Mutating a nanobody against a winged helix-turn-helix protein

The target is a winged helix-turn-helix domain-containing protein from Erysipelotrichaceae, and the sequence used may represent a single domain of it. The site is a mostly helical surface that mixes charged, polar and hydrophobic side chains.

Target sequence: MSILLDDKTKSVCANGRNAHLTPHEYGILAYLMSHPNRTFTAEEIYRNAWNEEPYECRPIISVHIRHIREKIEVNPSQPMYLDSFWGKGYRYNQY

Starting nanobody sequence: DVQLQASGGGSVQAGGSLRLSCVASQNVFSKGAGGWYRQVPGSQRERVALIVDDDTDYAGSVEGRFTISRDNAKNSIYLQMNNLKPEDSAVYYCRAETYRDYWGQGTQVTVSS

Co-folded model of the target and the binder:
């Protein structure tokens, strides 16, 4: 049901699996999870997780989201938790 | 389209080192992710190392022994493999991830006891 983050180890427990998150993977997921069910643009996510103004960040965010899904989703190609909305951004779905 | 060519494999004794290279025909590694994967016959291809922007990620079995790097001027990524073990023997494939996936042909690594 829930996903559990561990800030000390930068790890996530989801669907009976534990995985290490890279610094920006952790930053992205933690940011989205702290505001569940709210859609954020790639630029908003980049600004928060990198603490920098975004520059051509959309492909980089897209790849990070894909890699996070591989770590937390039962089926990364049909995500339950980490959703995309074409032209809008990304959202963490709280169940 | 984009072509990736992996090289640098070979035979080495346990404890040895190898450096793999992957050259892309276009500048894809700066615009997304570069990665190295490996496969032994009868098993699924497994992720070994990734580089995205300035983040790197490694499989637990290779952490501390392998280092992925990128040279954007040469459209290349590399895998420095140190302290090799027999269980590292596999065909190694490079991958570029943008909005599309690109795979290299693979290079064989064989580590003997």
């Amino acid at each position: 049901m829930s996903i559990l983050l561990d800030d000390k180890t930068k790890s996530v427990c989801a669907n009976g699996r534990n995985a290490h998150l890279t610094p920006h993977e952790y930053g992205i997921l933690a940011y989205l999870m702290s505001h569940p069910n709210r859609t954020f643009t790639a630029e908003e996510i980049y600004r928060n997780a990198w603490n920098e103004e975004p520059y051509e960040c959309r492909p980089i965010i897209s790849v990070h989201i894909r890699h996070i899904r591989e770590k937390i989703e039962v089926n990364p190609s049909q995500p339950m938790y980490l959703d995309s909305f074409w032209g809008k951004g990304y959202r963490y779905n709280q169940y | 389209d984009v072509q990736l060519q992996a090289s640098g494999g070979g035979s080495v004794q346990a404890g040895g080192s190898l450096r793999l290279s992957c050259v892309a025909s276009q500048n894809v590694f700066s615009k997304g992710a570069g990665g190295w994967y490996r496969q032994v016959p009868g098993s699924q291809r497994e992720r070994v190392a990734l580089i995205v922007d300035d983040d790197t990620d490694y499989a637990g079995s290779v952490e501390g022994r392998f280092t992925i790097s990128r040279d954007n001027a040469k459209n290349s990524i590399y895998l420095q493999m140190n302290n090799l073990k027999p269980e590292d023997s596999a065909v190694y494939y490079c991958r570029a991830e943008t909005y599309r996936d690109y795979w290299g042909q693979g290079t064989q690594v064989t580590v003997s006891s």

All structures are predicted, and the binding outcomes are computed from their interfaces rather than measured. Residues are numbered sequentially along each chain, not by an antibody scheme. The starting binder meets the target mainly through two complementarity-determining loops, CDR2 and CDR3. Each trial mutates the parent sequence, meaning the best design so far, and is compared with it. Mutations always refer to the binder.

1. A33L enlarges a CDR1 alanine that only grazes target V63 and H67. Computed binding goes down sharply, and A33 stays. The variant has no reliable placement on the target, so the reason is uncertain, but leucine may need more room than exists against this helix.

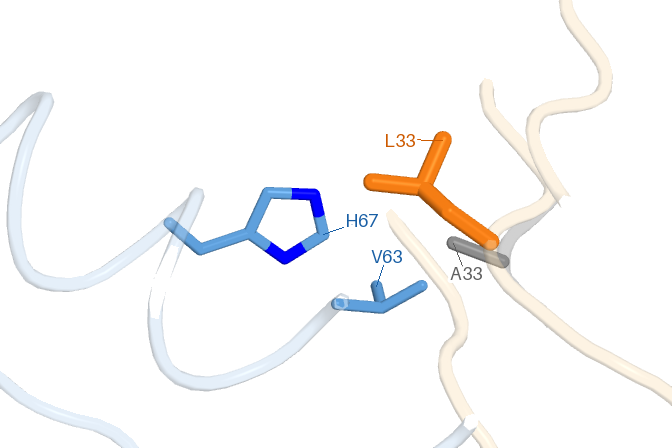
A33L laid onto the parent pose, with the old side chain gray, the new one orange, and target V63 and H67 blue. These views use one predicted model apiece and draw its polar contacts as dashes; the text follows the consensus of the predictions, so the two can differ.

2. D55F replaces a CDR2 aspartate that rests against target T22 and H24 and hydrogen bonds to both, including the H24 backbone. The mutation is predicted to weaken binding greatly and is dropped. No dependable complex emerges. Phenylalanine cannot accept these hydrogen bonds, and its ring is probably too bulky for this polar spot.

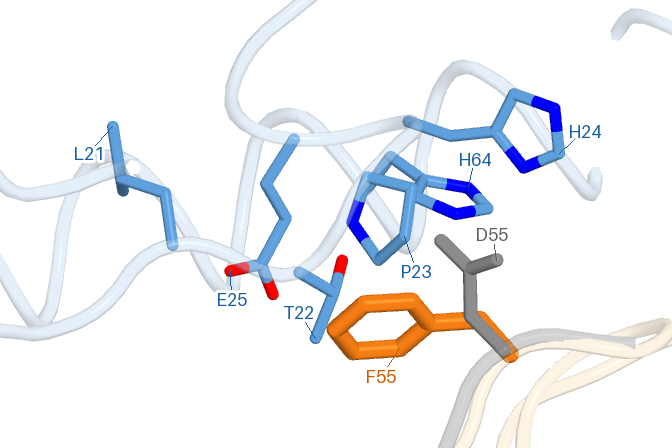
D55F laid onto the parent pose near target T22, H24 and E25.

3. D53R reverses the charge of a CDR2 residue that hydrogen bonds to target W50. The predicted effect is positive, and the variant becomes the parent sequence. R53 hydrogen bonds to target Y46 and the backbone of target Y55, and lies against target Y55 and I60. Arginine's reach likely helps, with a hydrocarbon stem for packing and a tip that donates hydrogen bonds.

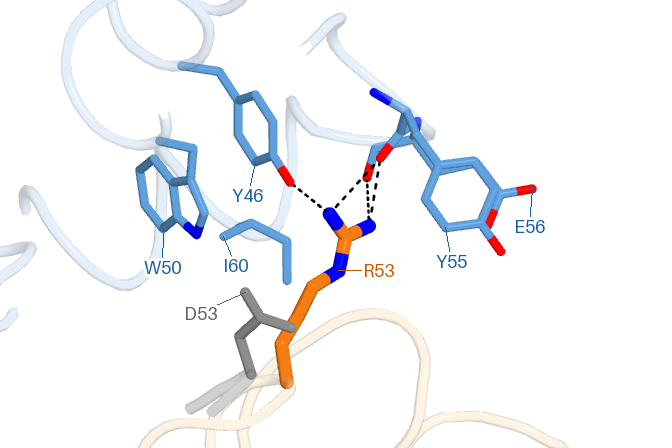
D53R with target Y46, W50, Y55 and I60.

4. K31L/R53G/Y99D alters all three binding loops. Binder K31 brushes target E56, P59 and I60, binder R53 engages target Y46, Y55 and I60, and binder Y99 rests on target R58, P59 and S62. The variant scores below the parent sequence and is set aside. L31 remains peripheral, while G53 and D99 make no lasting contact. Losing the arginine and tyrosine contacts is the likely cost, though their shares cannot be separated.

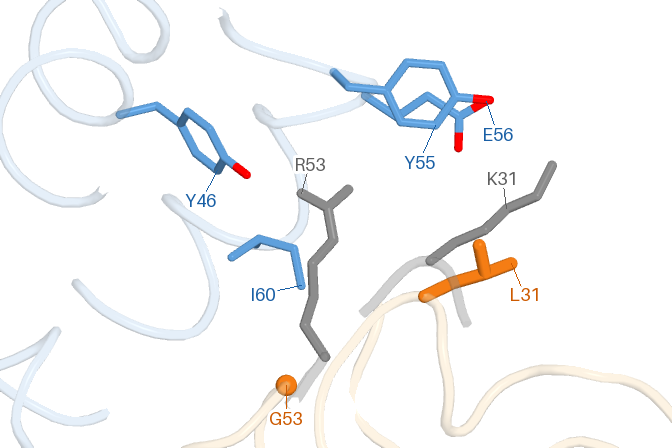
R53G and K31L with target Y46, Y55, E56 and I60.

5. D55E/Y99E/R100G changes an aspartate bonded to target H24, the tyrosine on target R58, P59 and S62, and an arginine with no regular partner. Computed binding goes up, and all three mutations enter the parent sequence. E55 keeps the H24 hydrogen bond, E99 touches target P59 and bonds through its backbone to target R66, and G100 skims R66. Elsewhere, binder R47 gains a salt bridge to target E25 and a hydrogen bond to target H67. A more negative CDR3 may suit the positive R66, but no mutation is tested alone.

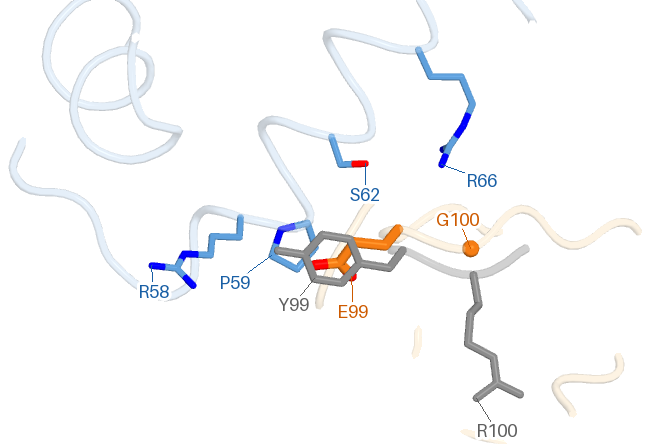
Y99E and R100G with target R58, P59, S62 and R66.

6. E55Y/E99R/G100E revisits those positions, which contact target H24, P59 and R66. Predicted binding is much weaker, so the parent sequence stands. The binder finds no convincing orientation. An aromatic ring at binder position 55 recalls trial 2, and R99 may be repelled by target R66, but either explanation is tentative.

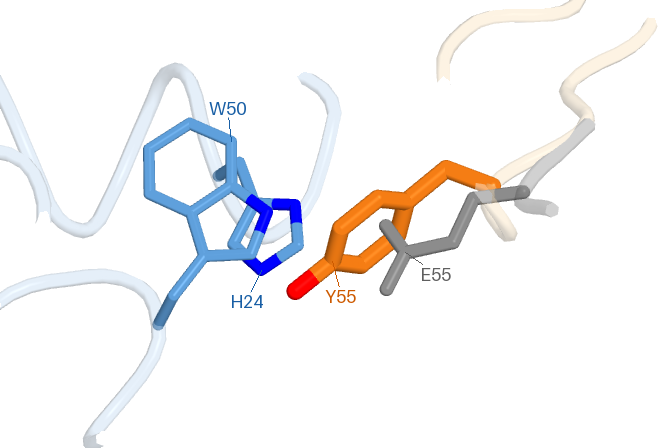
E55Y laid onto the parent pose near target H24 and W50.

7. G32Q/R53N/D57T replaces a glycine just touching target I60, the arginine bonded to target Y46, Y55 and E56, and an aspartate against target T22. The predicted effect is strongly negative, and nothing is kept. Asparagine is probably too short to reproduce the arginine's contacts, although without a trustworthy complex the other mutations remain suspects too.

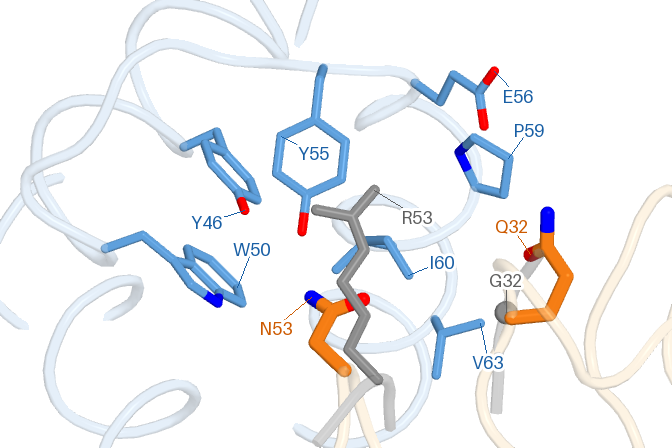
R53N and G32Q laid onto the parent pose near target Y46, Y55 and I60.

8. R53V/D57R/E97V changes the same arginine and aspartate, along with a CDR3 glutamate that forms a salt bridge with target R66 and a hydrogen bond with target H67. This variant scores far below the parent sequence and is discarded. Its position on the target is unresolved. Disrupting polar contacts in both CDR2 and CDR3 plausibly leaves too little to orient the binder.

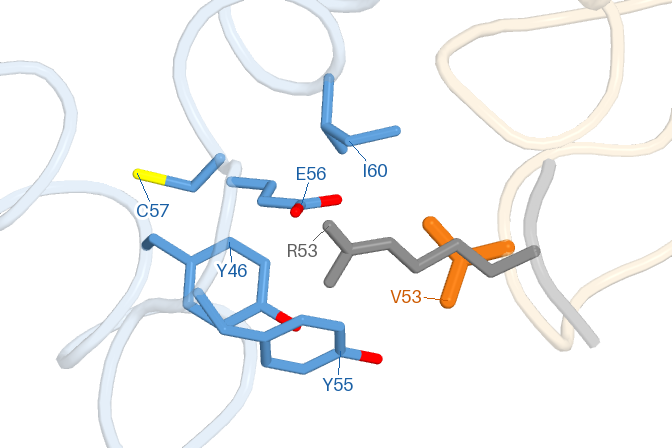
R53V laid onto the parent pose near target Y46, Y55 and I60.

9. R53L alone replaces the arginine that bonds to target Y46, Y55 and E56 and leans on target I60. Computed binding goes down steeply, and R53 is retained. Leucine sits against target W50 and I60 but makes no hydrogen bonds, and binder R47 loses its links to target E25 and H67. Hydrophobic contact by itself appears insufficient at position 53.

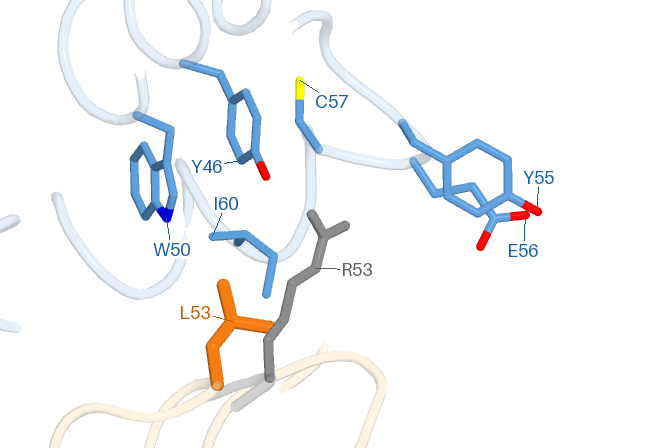
R53L with target Y46, W50, Y55 and I60.

10. R53K/T98S/G100A makes conservative changes to that arginine, to a threonine whose backbone bonds to target R66, and to the glycine beside R66. The combination is predicted to weaken binding greatly and is not carried forward. K53 bonds to target Y46 and touches target W50, but the contacts with target Y55, E56 and I60 disappear. S98 keeps the backbone bond, A100 has no stable contact, and binder R47 and R95 lose salt bridges to target E25 and E70, respectively. These scattered losses may add up, and lysine cannot be singled out.

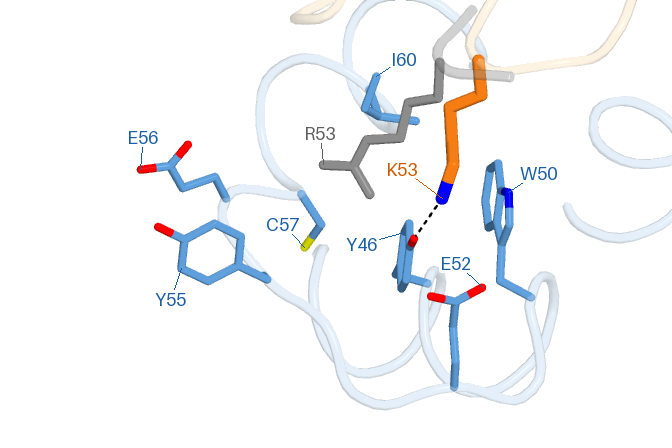
R53K with target Y46, W50, Y55 and I60.

11. V52F/E99L/G100Y replaces a valine nestled against target I60 and H64, plus the CDR3 pair near target P59 and R66. Predicted binding is far weaker, leaving the parent sequence unchanged. No credible bound arrangement is found. The new rings may crowd the interface, and leucine removes a negative charge near target R66.

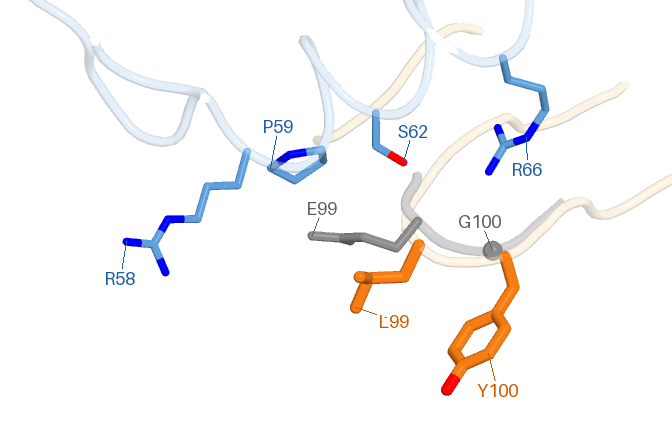
E99L and G100Y laid onto the parent pose near target P59 and R66.

12. R53Q/R95Q/D101R changes the arginine at target Y46 and Y55, another arginine paired with target E70, and an aspartate against target R66. The predicted effect is large and negative, and the mutations are dropped. Q53 bonds to target W50 instead of Y46, Q95 loses contact, and R101 puts a positive charge beside target R66. Repulsion and the lost bonds probably both contribute.

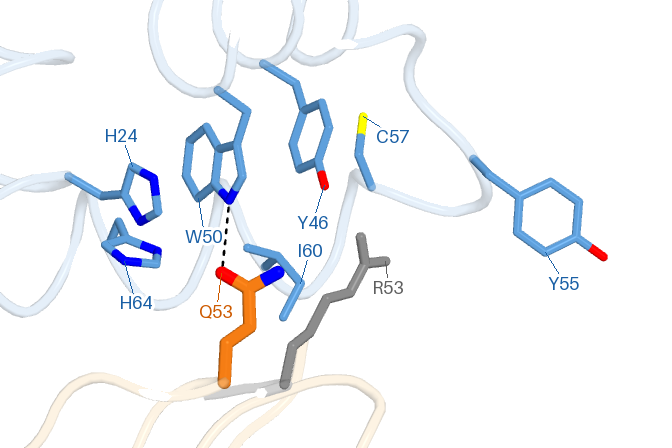
R53Q with target Y46, W50, Y55 and I60.

13. D57S/E97W/T98M replaces the aspartate on target T22, the glutamate engaging target V63, R66 and H67, and the threonine bonded to R66. Computed binding goes down by a wide margin, and the parent sequence stays. The variant cannot be placed with confidence. As in trial 8, losing the charge of binder E97 is a plausible cause, but neither trial isolates it.

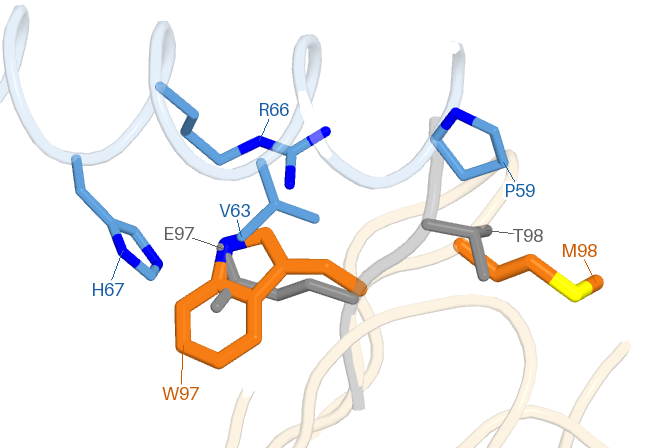
E97W and T98M laid onto the parent pose near target V63, R66 and H67.

14. R53K/E55D/T98Y changes the arginine at target Y46, Y55, E56 and I60, the glutamate bonded to target H24, and the threonine bonded to target R66. The variant scores above the parent sequence and replaces it. The binder shifts, with K53 bonding to target Y46 and lying against target Y46, W50 and I60. D55 bonds to target T22 and H24, Y98 rests on target P59, and binder D57 gains a salt bridge to target K71, while binder R47 loses its links to target E25 and H67. Since R53K also appears in trial 10, the gain likely depends on the accompanying mutations and the altered pose.

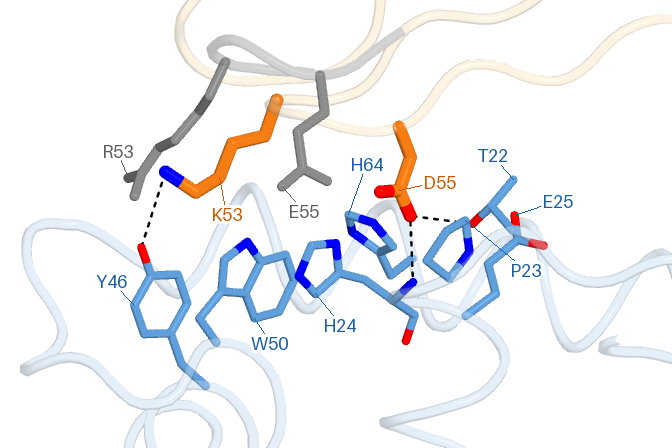
R53K and E55D with target T22, H24, Y46 and W50.

15. L50F/D57E/D101V replaces a leucine against target H67 and the aspartates paired with target K71 and R66, respectively. Predicted binding is weaker, and none is kept. F50 and E57 preserve their predecessors' contacts, but V101 loses the salt bridge and binder E97 loses contact with target H67. Those losses apparently outweigh gains that include a salt bridge from binder K53 to target E52.

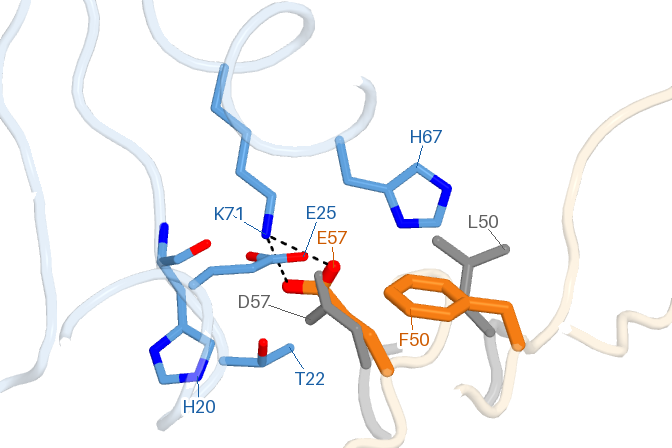
D57E and L50F with target T22, E25, H67 and K71.

16. D57S removes an aspartate that touches target T22 and pairs with target K71, while sitting near the like charge of target E25. The predicted effect is negative, so D57 remains. Serine makes only glancing contact with T22. This single mutation suggests that the salt bridge and packing are worth more than any relief from repulsion.

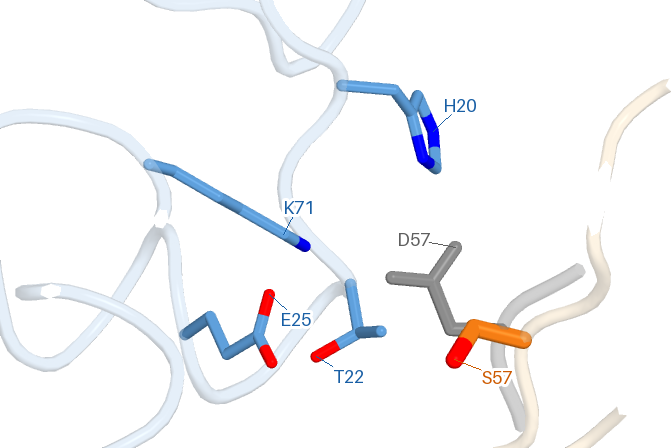
D57S with target H20, T22, E25 and K71.

17. D55N/T56V/D57S alters the aspartate bonded to target T22 and H24, a threonine that brushes T22, and the aspartate paired with target K71. Computed binding goes down sharply, and the parent sequence is retained. No well-defined complex results. The drop is larger than for D57S alone, implicating D55N, T56V or both. Neutral asparagine may be a poorer partner than aspartate for the backbone at the start of the target helix.

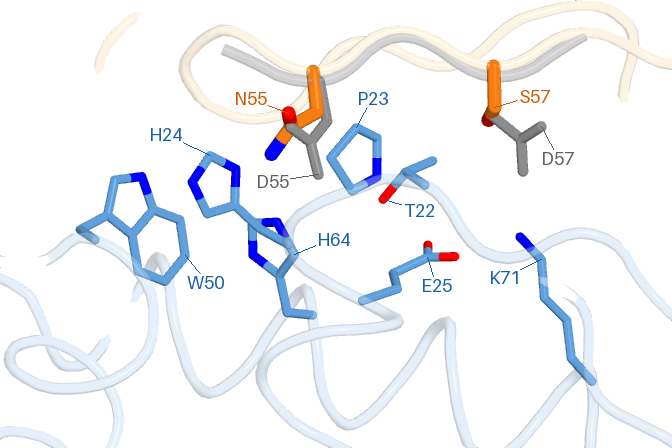
D55N and D57S laid onto the parent pose near target T22, H24 and K71.

The best design overall comes from trial 14. It carries D53K/T98Y/Y99E/R100G relative to the start, with position 55 back to aspartate. Its predicted binding is much stronger than that of the starting nanobody, and its interface is modelled with confidence.

Final sequence: DVQLQASGGGSVQAGGSLRLSCVASQNVFSKGAGGWYRQVPGSQRERVALIVKDDTDYAGSVEGRFTISRDNAKNSIYLQMNNLKPEDSAVYYCRAEYEGDYWGQGTQVTVSS

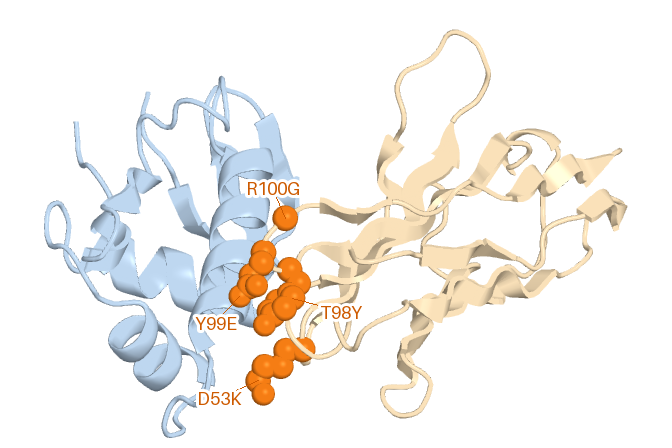
The whole final complex, with the target pale blue, the binder pale orange, and side chains that differ from the start as orange spheres.

Against this target, the predictions favor a CDR2 with well-placed polar groups. Binder position 55 suits an acid: glutamate is tolerated, and aspartate engages target T22 and H24 in the final model. Aspartate at binder position 57 pairs with target K71. Position 53 suits a long, positive side chain that bonds to target Y46 while packing against target I60, either arginine or, in the final design's context, lysine. Binder A33, L50 and V52 supply compact hydrophobic contacts along target V63, H64 and H67.

In CDR3, the predictions favor acidic residues around target R66, with binder E97 and D101 forming salt bridges and Y98 covering target P59, although this evidence comes only from combined mutations. They disfavor leucine at binder positions 33 and 53, an aromatic ring at 55, and serine at 57. With less certainty, they also argue against removing the acids at 97 and 101 or adding positive charge beside target R66.